# A minibinder along the edge of dynein light chain

The starting design was a 77-residue minibinder that laid its first strand alongside a strand of its target, dynein light chain from Heterotrichida, and rested its second helix on the neighbouring surface.

Target sequence: MMDSESDSEENKQSSSKEDMKNARIHSSDFSKAMEAKAVKYSMEAMGKGKMDKDCASYIKSKVDNDPEFNDGSIGAWQVIVGKSFAASLTYHTNFMMFFDLIKQRRTILIFKTQ

Starting design: SLYIRFRPLRDLAEARRVAAELAREHPDFDVTASELPPGEDRASFLADLTEQPDAVKVIVSPSLGGGPPVAVVLRRR

A model of the two together, with the target as the first chain:
């Protein structure tokens, strides 16, 4: 159940390491690899100056099509992008990540519901 | 900043009851309940809400009975 919080930044992914410096993670159920991808997809979404709803759609599409985010279960990924917000989930859900992109001054919530 | 709470609400009627209770408990707030458009428009609704300085909290539910998602929004007067 509890996994070690071991830092595996020595895994020679220098662009992933740089991306993670721009992330402030508030809460996460994701593996470190999934976290890096979530941050990467979120930064890609914002690189074109898109509106928050368009960024959310982009991130959802990338996550929906990434085998690492899909364990064969049926369900829908949901992505919320906005200016600084806090969030909580009172129904049971697995697969949630809640974080800021520091330079973009945006808050992102990614979660899957059935 | 806005506080978003994802909470199961059965339908608009329950959202309205929760809103009425909150309005009685917090007379300095405007509390509204509404249905949201189906699909991904919930992300747009919440993104817009994060830009509203008077919005302090929103309770949002997925559609548990297959109806539209619902929300209860608290705004400071």

Binder residues Leu2, Ile4 and Phe6 formed backbone hydrogen bonds with target Ala86, Ser88 and Thr90. On the binder's helix, Leu46 leaned against target Ile80, while Pro8 and Pro62, both in binder loops, met target Tyr91. All structures and outcomes here are model predictions, untested by experiment.

## The paired strand and the loop beside it

The first mutant was Leu2Ile + Ala43Gly + Pro62Val. Leu2 had paired with target Ala86, Ala43 had grazed target Ile80, and Pro62 had rested on target Tyr91. With these swapped in, the design ended up a weaker predicted binder than the start. It could not be placed reliably, leaving no contacts to explain why.

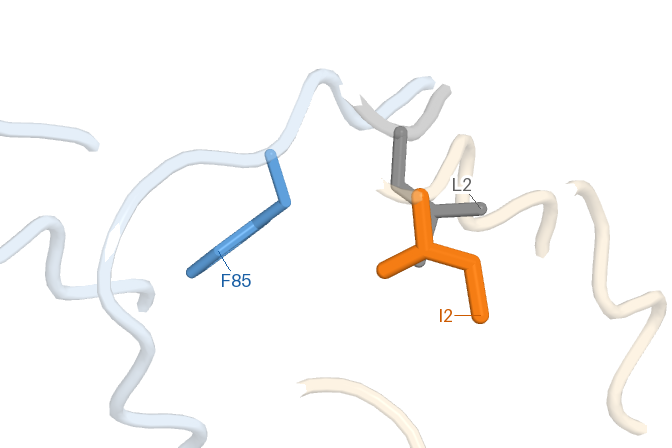
Leu2Ile near target Phe85, with the old side chain gray, the new one orange and target residues blue. Each close-up shows one of several predicted models, with close polar atoms joined by dashes; the text follows the consensus of the predictions, so the two can differ.

Tyr3Ala + Ile4Phe + Phe6Ser changed the strand, where Tyr3 had hydrogen-bonded to target Ser88, Ile4 had touched target Phe85 and Ala87, and Phe6 had nestled among target Leu89, Tyr91, Leu109 and Phe111. The computed verdict was strongly destabilizing for binding. No dependable pose emerged. Serine probably left a greasy patch uncovered, though the other mutations may share the blame.

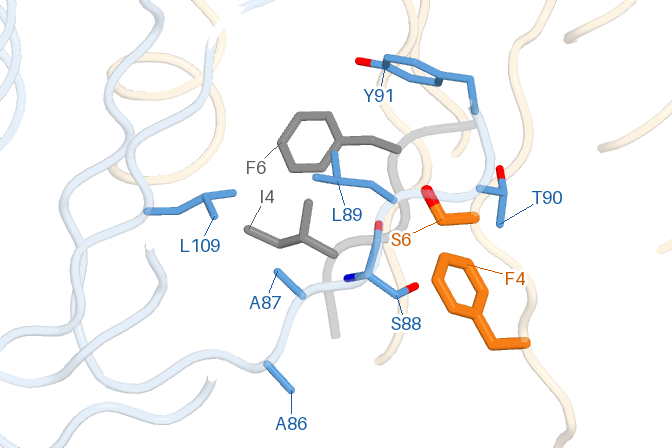
Phe6Ser and Ile4Phe, laid onto the earlier pose, beside target Ala86 through Tyr91 and Leu109.

Next came Arg42Ile + Glu51Asp + Ser61Asp + Pro62Val. Arg42 had hydrogen-bonded to target Gln78, and Glu51 had formed a salt bridge with target Arg106 near the like-charged target Asp52. Ser61 had no lasting partner, and Pro62 lay against target Tyr91. The prediction flagged a possible large affinity gain, making this the best design so far.

Ile42 gave up its contact, Asp51 bridged to target Lys83, and Asp61 hydrogen-bonded to target Tyr91, as did the binder's backbone at Val62 and Arg7. Val62 also met target Gln78 and Phe111. A fuller grip around the tyrosine plausibly helped, although no mutation was isolated.

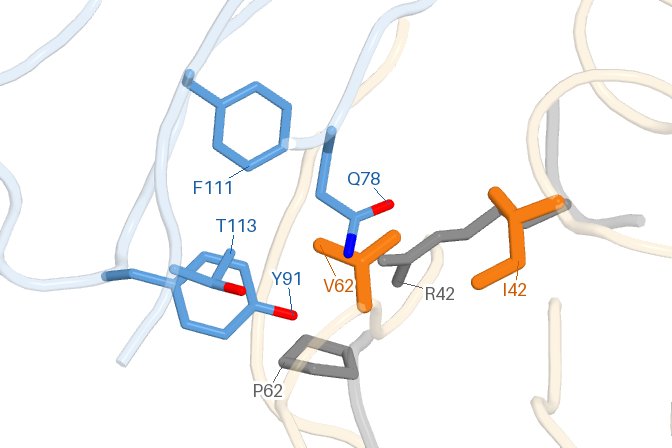
Pro62Val and Arg42Ile with target Gln78, Tyr91, Phe111 and Thr113.

## The hydrophobic patch and the helix face

In Leu2Ile + Phe6Met + Ala47Ser, the old residues had met target Ala86, the hydrophobic patch around target Leu89, and target Asp52, respectively. Engineered into the best design so far, these mutations greatly loosened predicted binding. The pose was too uncertain to reveal a cause.

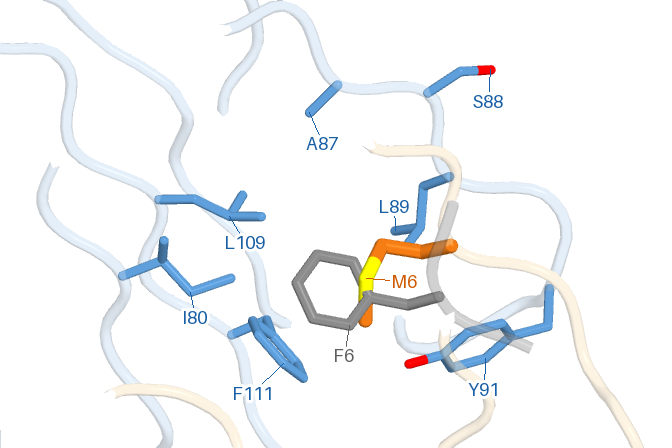
Phe6Met among target Ile80, Leu89, Tyr91, Leu109 and Phe111.

Tyr3Phe + Pro8Ala + Asp51Gly + Asp61Glu altered Tyr3, bonded to target Ser88; Asp51, bridged to target Lys83; and Pro8 and Asp61, both touching target Tyr91. The swap produced a far weaker predicted binder, with no trustworthy pose. Losing a proline and putting glycine in a helix may have added costly flexibility.

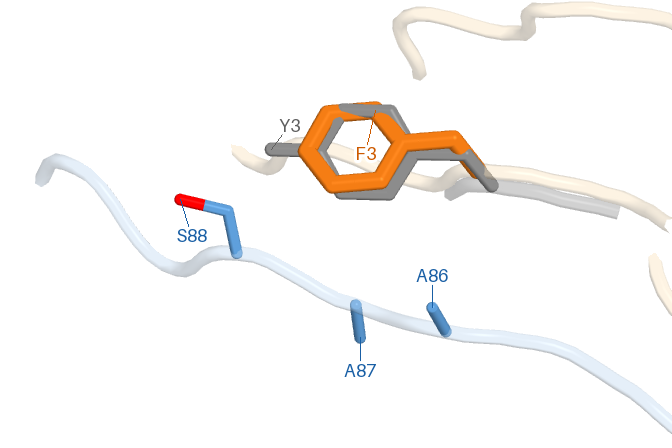
Tyr3Phe beside target Ala86, Ala87 and Ser88.

Arg5Asp + Phe6Met + Ala43Gly replaced the ring on the hydrophobic patch and two lightly engaged residues, Arg5 near target Ser88 and Ala43 near target Ile80. The modelled verdict was destabilizing for binding. Met6 kept the strand pairing but missed target Ile80 and Tyr91, while binder Ser44 and Thr50 lost contacts with target Lys53, Gly82 and Lys83. The helix may have been less well seated.

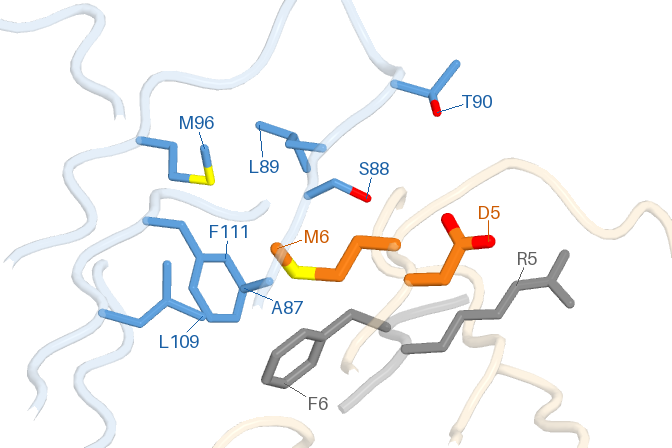
Phe6Met and Arg5Asp with target Ser88, Leu89, Thr90, Leu109 and Phe111.

Phe6Met + Ala43Gly + Ala47Ser changed the same ring and both helix alanines, of which Ala47 had touched target Asp52. A possible affinity gain was flagged in the prediction, and all three were carried forward. Met6 lay against target Leu89 and Phe111, and binder Ile4 reached target Ile80 and Ala87. Ser47 touched target Asp52 and Lys53 and hydrogen-bonded to the backbone of target Val81, perhaps anchoring the helix even as binder Asp51 lost its salt bridge.

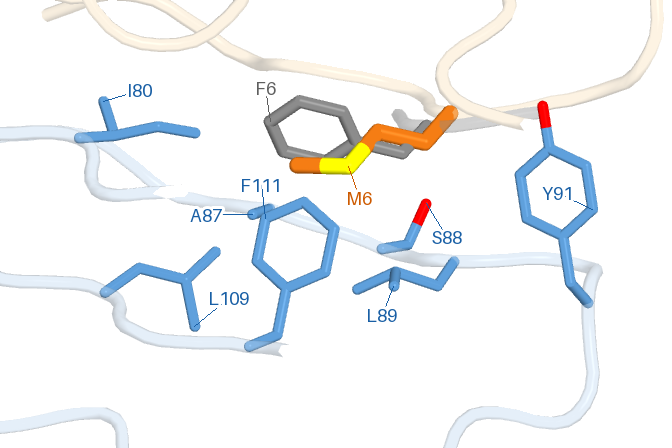
Phe6Met with target Ile80, Leu89, Tyr91, Leu109 and Phe111.

Before Met6Val + Ile42Ser + Ser44Asp + Val62Thr, Met6 had covered target Leu89 and Phe111, Ile42 had skimmed target Gln78, Ser44 had bonded to the backbone of target Lys53, and Val62 had pressed on target Tyr91, Phe111 and Thr113. Together, the mutations sharply loosened computed binding. Val6 kept similar packing and Asp44 bonded to target Ser57, but Thr62 made only a backbone hydrogen bond to target Thr113. Threonine resembles valine in shape, yet its hydroxyl may suit that aromatic surface poorly.

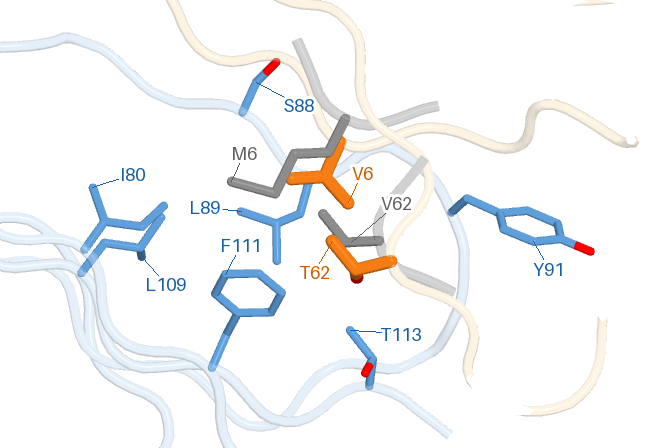
Met6Val and Val62Thr with target Leu89, Tyr91, Phe111 and Thr113.

## The strand's side chains and the helix's polar contacts

Arg5Asp alone reversed the charge of a residue that had only brushed target Ser88. With it swapped in, the design ended up a stronger predicted binder and became the best design so far. Asp5 merely skimmed target Ser88 and Thr90, so contacts did not explain the gain.

This design differed from the rejected Arg5Asp + Phe6Met + Ala43Gly mutant only by Ala47Ser, which singled out the serine as helpful in this background.

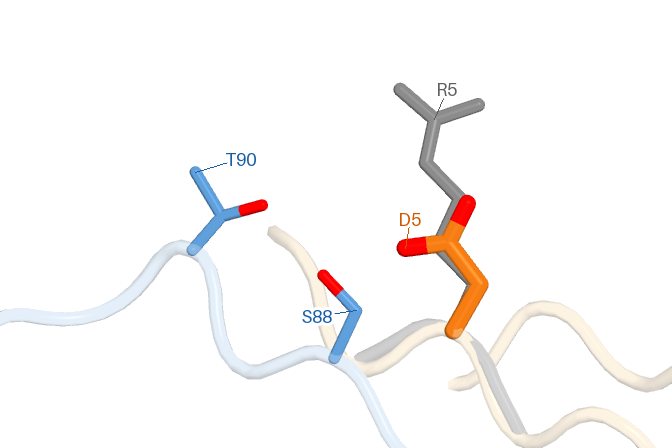
Arg5Asp beside target Ser88 and Thr90.

Met6Leu + Ser44Ala + Ser47Gly + Asp61Ser replaced the methionine on target Ile80, Leu89 and Phe111, plus residues hydrogen-bonded to target Ser57, Val81 and Tyr91, respectively. The predicted verdict was severely destabilizing for binding. Those hydrogen bonds vanished, and Leu6 packed only against target Phe111. Both polar and greasy losses probably contributed.

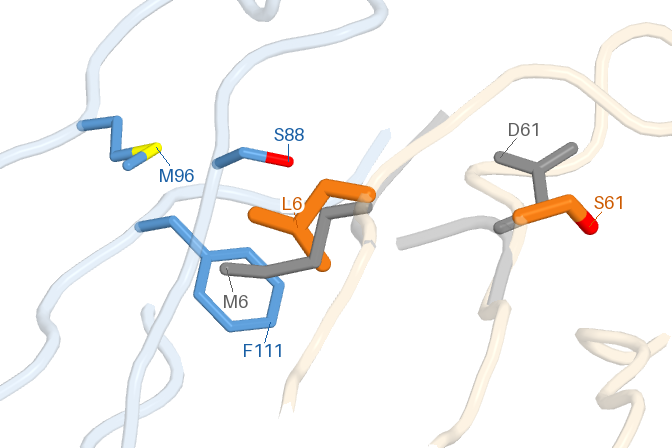
Met6Leu and Asp61Ser with target Ser88, Met96 and Phe111, the old binder laid onto the new pose.

Tyr3His + Asp41Glu + Gly43Gln + Thr50Asn followed. Tyr3 had lain over target Ala86 and Ser88, Asp41 and Gly43 had grazed target Gln78, and Thr50 had bonded to target Val81 while touching target Gly82 and Phe85. The model flagged a possible large affinity loss. His3, Gln43 and Asn50 each found hydrogen bonds, but the threonine's packing disappeared, as did binder Ile4's contact with target Ile80. The new bonds apparently could not compensate.

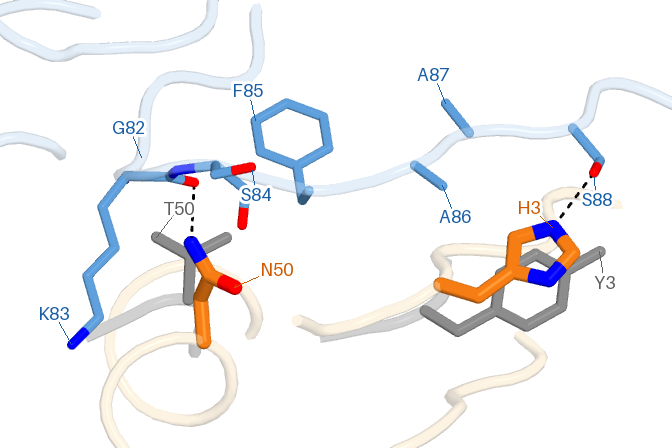
Thr50Asn and Tyr3His along target Gly82 through Ser88.

Ile4Asn exchanged a side chain tucked against target Ile80, Phe85 and Ala87 for a polar one of similar size. Engineered into the best design so far, it greatly loosened predicted binding, and no reliable pose remained. An amide there would likely shed water without finding hydrogen-bond partners in return.

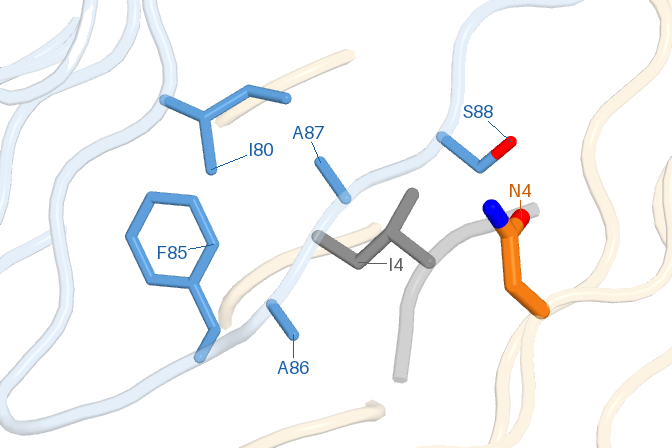
Ile4Asn, laid onto the earlier pose, with target Ile80, Phe85 and Ala87.

## Across the helix, strand and loop

In Gly43Leu + Ser44Ala + Val62Tyr, Gly43 had skimmed target Gln78 and Ile80, Ser44 had bonded to target Ser57, and Val62 had covered target Tyr91, Phe111 and Thr113. The swap gave a much weaker predicted binder. Leu43 made firmer contact and Ala44 touched target Lys53, but Tyr62 no longer packed against target Tyr91, and binder positions 44 and 50 lost their hydrogen bonds. Extra bulk may have unsettled the helix.

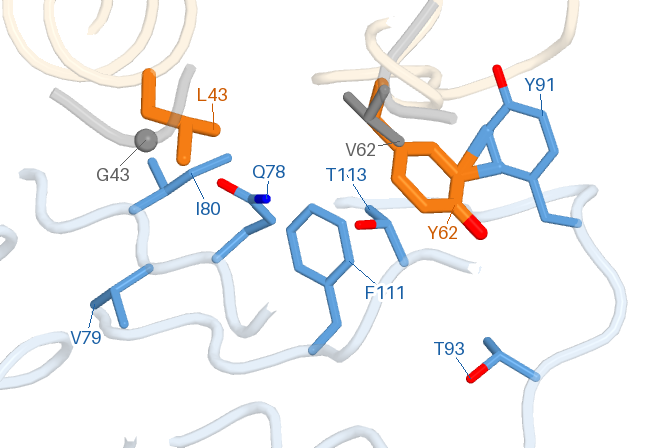
Val62Tyr and Gly43Leu with target Gln78, Ile80, Tyr91, Phe111 and Thr113.

Leu2Met + Ser47Gly + Val60Ile changed Leu2, paired with target Ala86; Ser47, bonded to target Val81; and Val60, just within reach of target Tyr91. The computed verdict was heavily destabilizing for binding. Met2 and Ile60 behaved like their predecessors, but binder positions 44, 47 and 50 all lost hydrogen bonds. The missing serine was the likeliest cause, and a new salt bridge from binder Asp48 to target Lys53 brought no rescue.

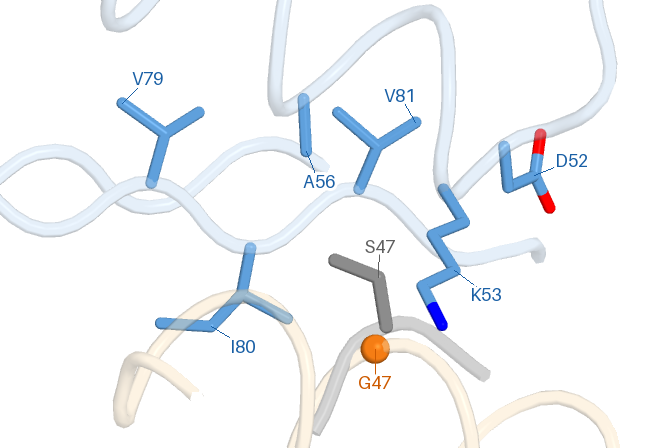
Ser47Gly with target Asp52, Lys53, Ile80 and Val81.

For Ser1Ala + Ile4Lys + Asp51Trp, the old partners were target Ser84, the surface around target Phe85, and target Asp52, respectively. The prediction flagged a possible steep drop in affinity. Trp51 still touched target Asp52, but the pose shifted, and binder Leu2 and Met6 lost their strand pairing. As with asparagine, the hydrophobic site probably could not accommodate lysine.

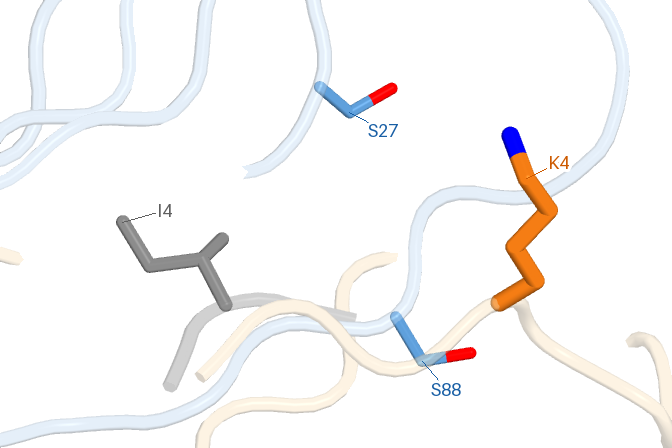
Ile4Lys with target Ser27 and Ser88, the old binder laid onto the new pose.

Tyr3Trp + Met6Phe + Asp61Ala + Val62Ala altered Tyr3 on target Ala86 and Ser88, Met6 on the hydrophobic patch, and two residues holding target Tyr91. Built into the best design so far, the mutations loosened modelled binding. Phe6 stayed paired, but Trp3 and Ala62 made only glancing contact and Ala61 nothing lasting. A slacker hold on target Tyr91 was a plausible reason.

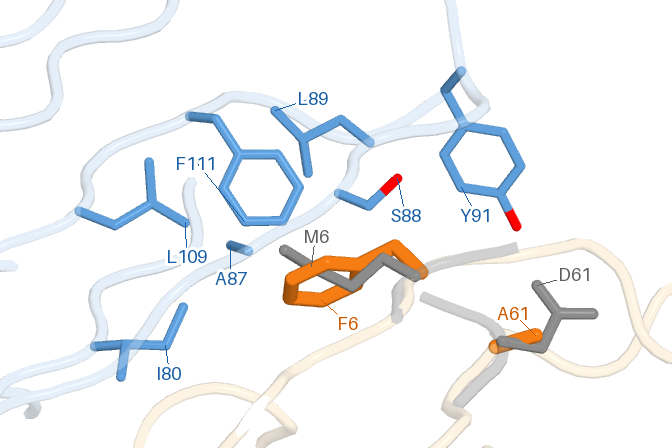
Met6Phe and Asp61Ala with target Ile80, Leu89, Tyr91 and Phe111.

## The whole interface

The best design overall carried Arg5Asp + Phe6Met + Arg42Ile + Ala43Gly + Ala47Ser + Glu51Asp + Ser61Asp + Pro62Val. It was predicted to bind far better than the start, with a confidently modelled interface.

Final design: SLYIDMRPLRDLAEARRVAAELAREHPDFDVTASELPPGEDIGSFLSDLTDQPDAVKVIVDVSLGGGPPVAVVLRRR

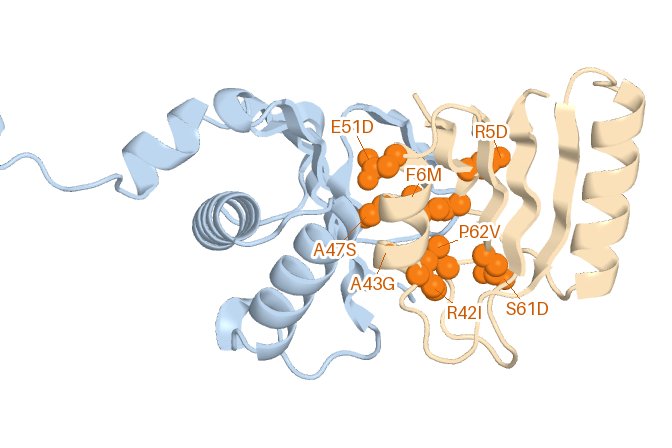
The final complex, with the target pale blue, the binder pale orange and side chains that differ from the start as orange spheres.

The predictions favor a binder strand paired through positions 2, 4 and 6 with target Ala86, Ser88 and Thr90. That strand wants isoleucine at 4, facing target Ile80 and Phe85, and methionine or phenylalanine at 6, facing target Leu89 and Phe111. Around target Tyr91, they favor a hydrogen-bonding aspartate at binder position 61 and a compact, nonpolar valine at 62. The binder's helix did best with a small residue at 43 and hydroxyls at 44, 47 and 50, reaching target Ser57 and the backbone of target Val81. Aspartate also beat arginine at 5.

Support is most direct for binder Ile4, Asp5 and Ser47, since the other positions changed only in groups. The predictions argue against polar or charged residues at 4, bulk at 43, glycine at 47, and trading close hydrophobic packing for extra polar contacts.